Q: The target is a nuclease, with this sequence: MLENKFKQGLTKELKERFPGCVVVHLDPNEVQGHPDLLVLYGSTWAALEGKRSANAPYRPNQDYYVRQMNEMSFAAFIYPENKEEVLNAMERSFQARGTARLSGRK

The starting design is a minibinder of 84 residues: NPKFRMSPENLRRLKELVARRKAEGVRSRISPEKAKRKAERLLSVLEAQGEEAGNVNAMSLLKIYDRHYGVLVIEEVARRLERQ

Here is the predicted structure of the unmutated complex.
Amino acid sequence: MLENKFKQGLTKELKERFPGCVVVHLDPNEVQGHPDLLVLYGSTWAALEGKRSANAPYRPNQDYYVRQMNEMSFAAFIYPENKEEVLNAMERSFQARGTARLSGRK
Amino acid sequence: NPKFRMSPENLRRLKELVARRKAEGVRSRISPEKAKRKAERLLSVLEAQGEEAGNVNAMSLLKIYDRHYGVLVIEEVARRLERQ
């Protein structure tokens, strides 16, 4: 319950912070641990897994998939306690990766 | 937004990804009807980004959707793009 409310408020904040971004909520799936919030901002993207708190338990394989997606672009766990830090890091990643991705890397 | 046009290079990569995932025996995690709707949504998302940004992000998004939902979604995307 609280995690879904956090994600809904987060979606609004993402659109305010990154005007013109597209926020995609991927449906829950049988493969545990995939981040389910995808933010598209110009030629960049980020994947986020919302947790209700810093102490919320991780589902199996969440670390693995977040690390894998972070190698492709930006990915992170996000919860109320680290939200501003994550959004700031995400903004920095969008600025840096926009130029690099146009070079055809990856 | 104009209809999304996938670059020839990305379309080739998509077809290769579909073929590889089917050869690996990857099963769909969702029904064919749901896969059709997810393919339509993915194409709408790429269209909203515009052709340039959409093509930069295309293979990442296709890999994410394949991992999340299974091969039927990306196969449907390939079929729809070929009809264009």

How does it sit on the target?

A: Nothing here has been assayed: the structures and all effects on binding are a model's predictions. On the binder's second helix, K34 and K38 form salt bridges with target D27, while V45 and Q49 lie against target L40. On its third helix, N57 hydrogen-bonds to the backbone of target G42, and S60, L61, I64 and Y65 cover a nonpolar surface that includes the target's L26, L38, L40 and W45. Binder R67, H68 and Y69 meet the target's loop around D27 and H34. This design is the first reference, and any superior mutant replaces it.

Q: What does K34R do in the binder's second helix?

A: It is predicted to be tolerated, with little change. Arginine keeps the salt bridge that lysine makes with target D27, so either positive side chain seems to serve. The reference keeps K34.

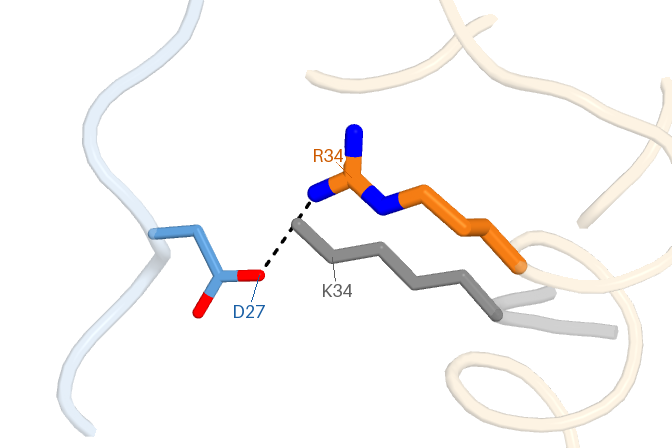
K34R beside target D27, with the old side chain in gray, the new one in orange and target residues in blue. The close-ups each come from a single predicted structure, whose polar contacts are dashed; the text goes by what most predictions agree on, which may be fewer bonds.

Q: And R41E, further along that helix?

A: Predicted affinity rises, and this mutant becomes the reference. Arginine only grazes target V23, and glutamate only grazes V24. Elsewhere, binder N57 gains contact with target W45, while binder Q49 loses its hydrogen bond to G42 and L61 its contact with L38. These shifts do not clearly explain the gain.

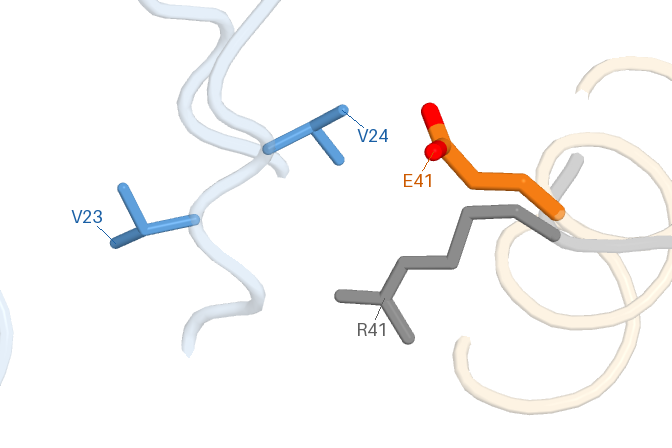
R41E with target V23 and V24.

Q: What about N57S, in the third helix?

A: It is predicted to diminish binding. Asparagine bonds to the backbone of target G42 and rests against S43 and W45, whereas serine makes no lasting contact, probably because it is too short. N57 stays.

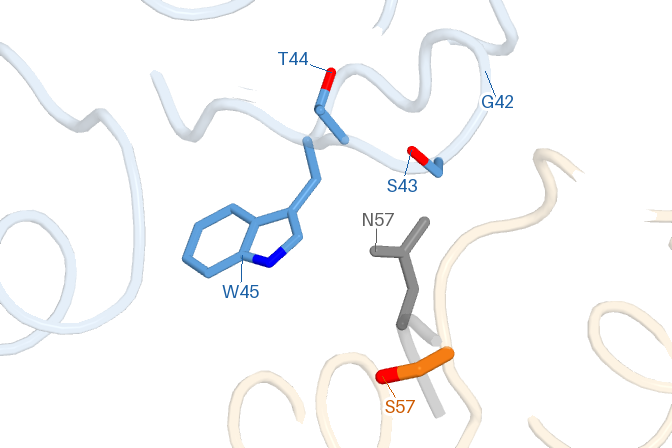
N57S with target G42, S43, T44 and W45.

Q: How does R67L fare, later in the same helix?

A: It is inferior by the score. Arginine lies against the target's H34 and Y65 and hydrogen-bonds to its Q68. Leucine merely brushes target V31, H34 and Q68, which suggests that this site needs length and a polar tip.

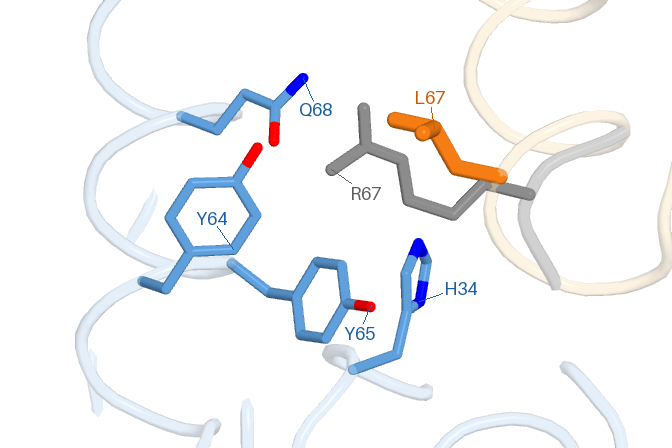
R67L with target H34, Y64, Y65 and Q68.

Q: What happens with E41L?

A: Predicted affinity falls. Glutamate's faint touch on target V24 disappears, and leucine finds no stable partner. So small a contact hardly accounts for the result, and the loss of negative charge may matter more.

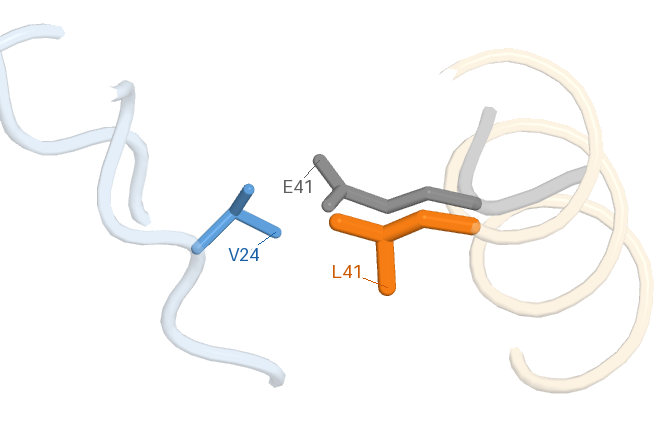
E41L with target V24.

Q: And V56P, in the third helix?

A: This substitution is predicted to be severely damaging. Valine sits against target S43, but proline scarcely reaches it, and binder A53 loses contact with S43 too. Proline lacks the backbone NH that a helix uses for hydrogen bonding, so it may distort this stretch.

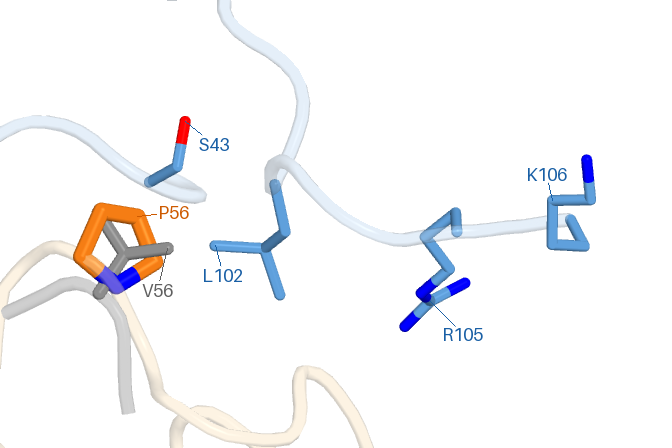
V56P with target S43, L102, R105 and K106.

Q: What does N57F do?

A: Predicted affinity decreases sharply. The mutant cannot be placed reliably on the target, so its contacts are unknown. A phenyl ring cannot reproduce asparagine's bond to the backbone of target G42, and it may be too bulky beside S43 and W45.

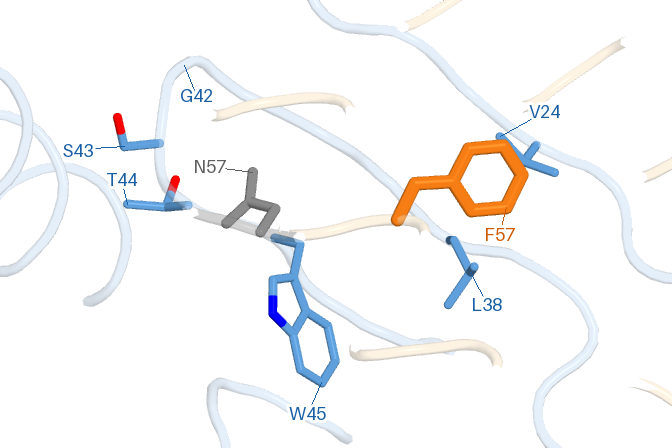
N57F laid onto the earlier design's pose, with target G42, S43, T44 and W45.

Q: How does E41T compare with the reference?

A: It is inferior by the score. Threonine loses the light contact with target V24, and binder N57 slips off target W45. Glutamate outranks arginine, leucine and threonine here, perhaps because its charge suits the positive residues nearby on the binder's own helix, such as K38. E41 stays.

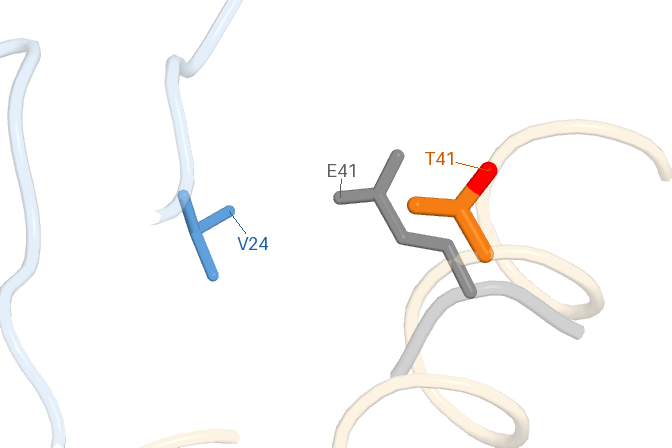
E41T with target V24.

Q: What about I30V, in the loop before the second helix?

A: Predicted binding is essentially unchanged. Neither isoleucine nor valine holds a contact with the target, so removing one carbon has little to disturb at the interface. The reference keeps I30.

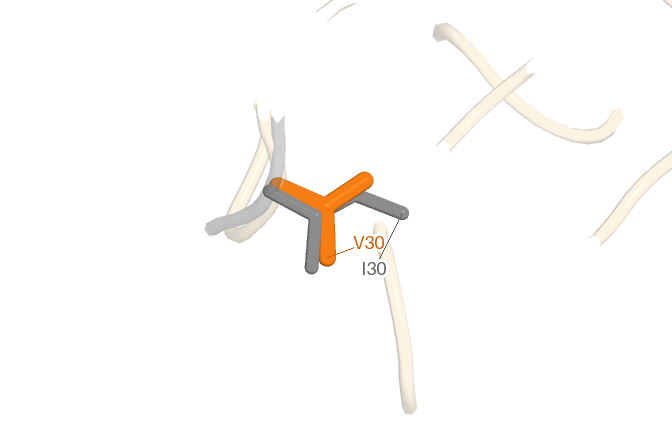
I30V, with no target residue close enough to be drawn.

Q: And S60N, in the third helix?

A: It is predicted to diminish binding greatly. Serine fits against target W45, while asparagine only skims W45 and M72. Binder N57 also loses W45, and a new hydrogen bond from binder H68's backbone to target N29 does not compensate. The space beside the tryptophan probably suits a small side chain.

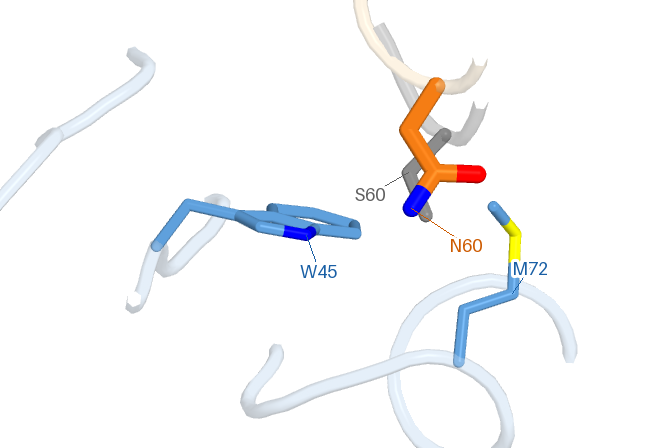
S60N with target W45 and M72.

Q: What does the binder's Y65I substitution do?

A: Predicted affinity falls steeply. Tyrosine lies on target L26, which isoleucine hardly reaches. Binder V45 and Q49 gain contacts with target V22 and G42, respectively, but binder N57 loses W45. A shorter, branched side chain seems a poor replacement for the ring.

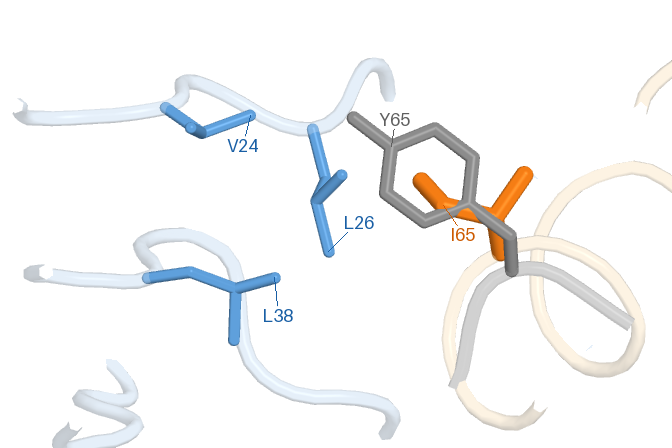
Y65I with target V24, L26 and L38.

Q: How about R29S, in the loop?

A: It is predicted to be tolerated, and the reference stays. Arginine has no persistent target contact in this reference, and serine just brushes target E30. Binder N57 loses W45 here too, so that loss alone need not be costly.

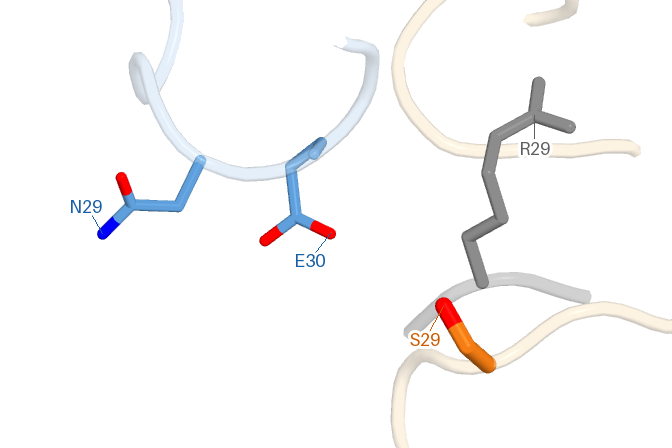
R29S with target N29 and E30.

Q: What happens with V56S?

A: It is predicted to boost binding, and the mutant becomes the reference. Serine keeps valine's contact with target S43 and adds a hydrogen bond to it, a plausible benefit of pairing two hydroxyls. Binder Y69 also gains a hydrogen bond to target D27, although binder A53 loses S43 and N57 loses W45.

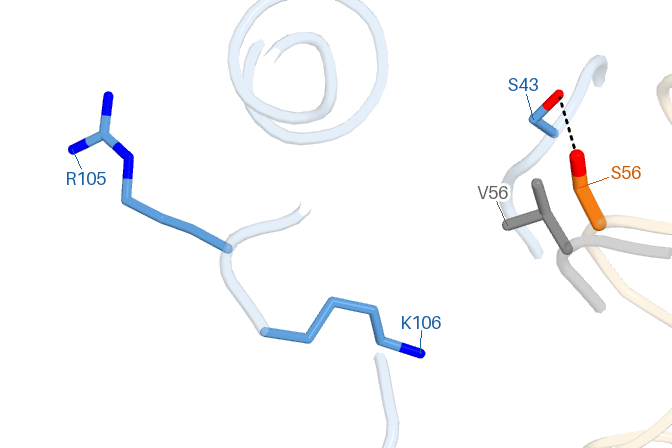
V56S with target S43, R105 and K106.

Q: And A53F, a turn earlier in that helix?

A: Predicted affinity decreases. Alanine rests on target G42, whereas phenylalanine spreads across L40, S43 and W45. Binder N57 trades its bond to G42 for bonds to W45 and the S43 backbone, and binder S56 loses S43 altogether. The ring appears to gain contact at the cost of its neighbours' arrangement, so A53 stays.

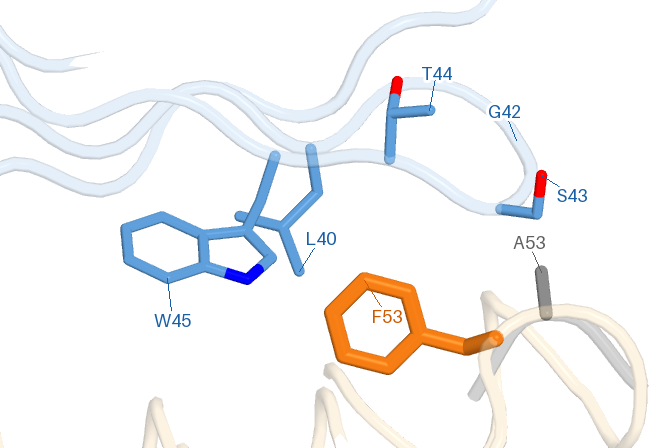
A53F with target L40, G42, S43, T44 and W45.

Q: What about Y65L in the binder?

A: It is far inferior by the score. Like isoleucine, leucine keeps only a marginal contact with target L26. Binder Q49 gains a bond to the G42 backbone, but hydrogen bonds from binder S60 to target W45 and from Y69 to D27 vanish. Being hydrophobic seems insufficient here without tyrosine's reach or flat ring.

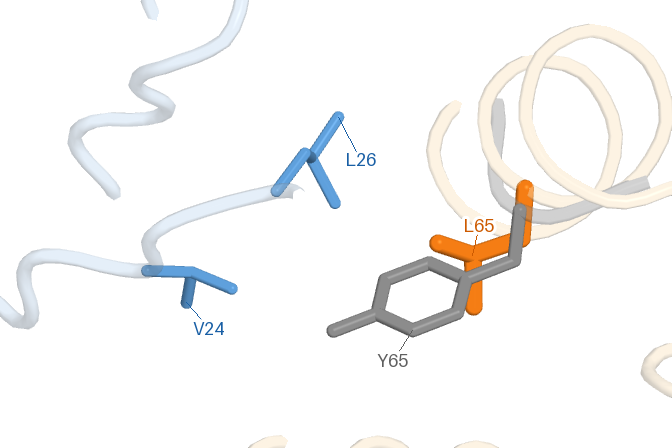
Y65L with target V24 and L26.

Q: How does N57T fare?

A: It is predicted to be damaging. Threonine still touches target S43 but loses the bond to the G42 backbone, and the hydrogen bonds from binder S56 to target S43 and from Y69 to D27 also go. Together with serine and phenylalanine, this suggests that asparagine's amide has both the length and the polarity this site needs.

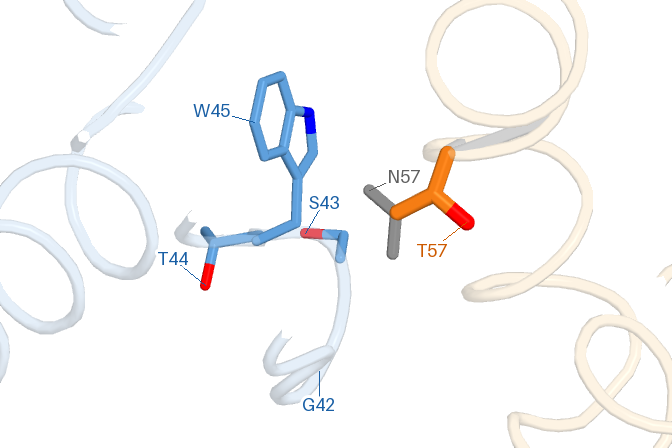
N57T with target G42, S43, T44 and W45.

Q: And L61E, in the third helix?

A: Predicted affinity falls dramatically. Leucine nestles against target L40, while the glutamate mutant has no dependable placement from which to read contacts. The likely cost is burying a charge against a nonpolar surface.

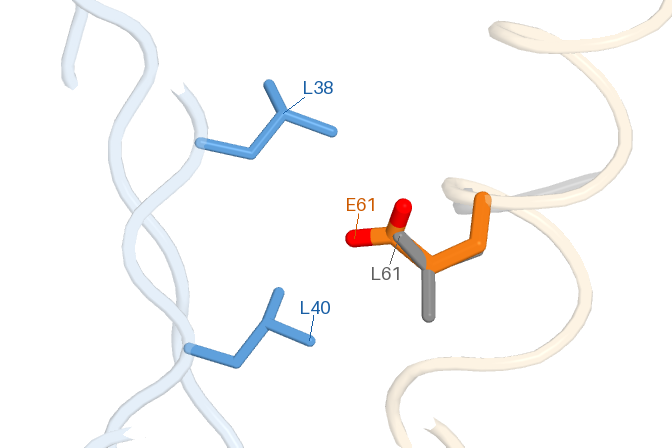
L61E laid onto the earlier design's pose, with target L38 and L40.

Q: What does I30A do?

A: It is predicted to be advantageous, and the mutant becomes the reference. Isoleucine grazes target E30, and alanine makes no lasting contact. Binder R29 gains a hydrogen bond to the E30 backbone and R67 gains one to target H34, while binder H68 loses its bond to H34 and A53 loses G42. Since valine changes little, a larger cut in bulk may be needed for the loop to settle, though that is uncertain.

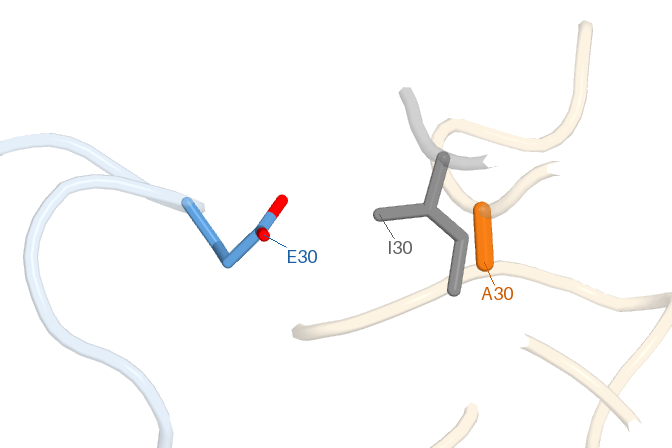
I30A with target E30.

Q: Which design is best overall?

A: The one carrying R41E, V56S and I30A. It is far superior to the start by the score, and its interface is predicted with confidence. Its sequence is: NPKFRMSPENLRRLKELVARRKAEGVRSRASPEKAKRKAEELLSVLEAQGEEAGNSNAMSLLKIYDRHYGVLVIEEVARRLERQ

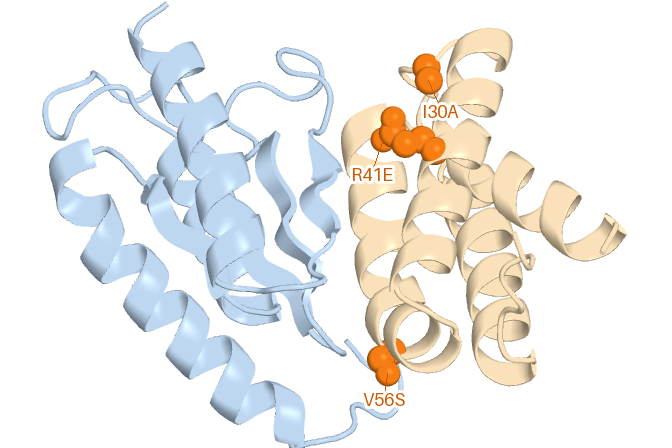
The final complex, with the target in pale blue, the binder in pale orange and the side chains that differ from the start as orange spheres.

Q: So what does this target want from a binder?

A: The predictions favor a helix carrying leucine at 61 against target L40, tyrosine at 65 over L26 and a small serine at 60 beside W45. At the target's G42–S43 loop, they favor asparagine at 57 for its backbone hydrogen bond, serine at 56 and a small residue at 53. Binder 67 is best as an arginine reaching target H34 and Q68, and either lysine or arginine at 34 can pair with D27. Binder K38, I64, H68 and Y69 also carry the modelled interface, but no substitution tests them. At the margins, glutamate at 41 and alanine at 30 are preferred, for less certain reasons.

The predictions argue most strongly against proline at 56, a bulky ring at 57, asparagine at 60, a negative charge at 61 and shorter aliphatic side chains at 65.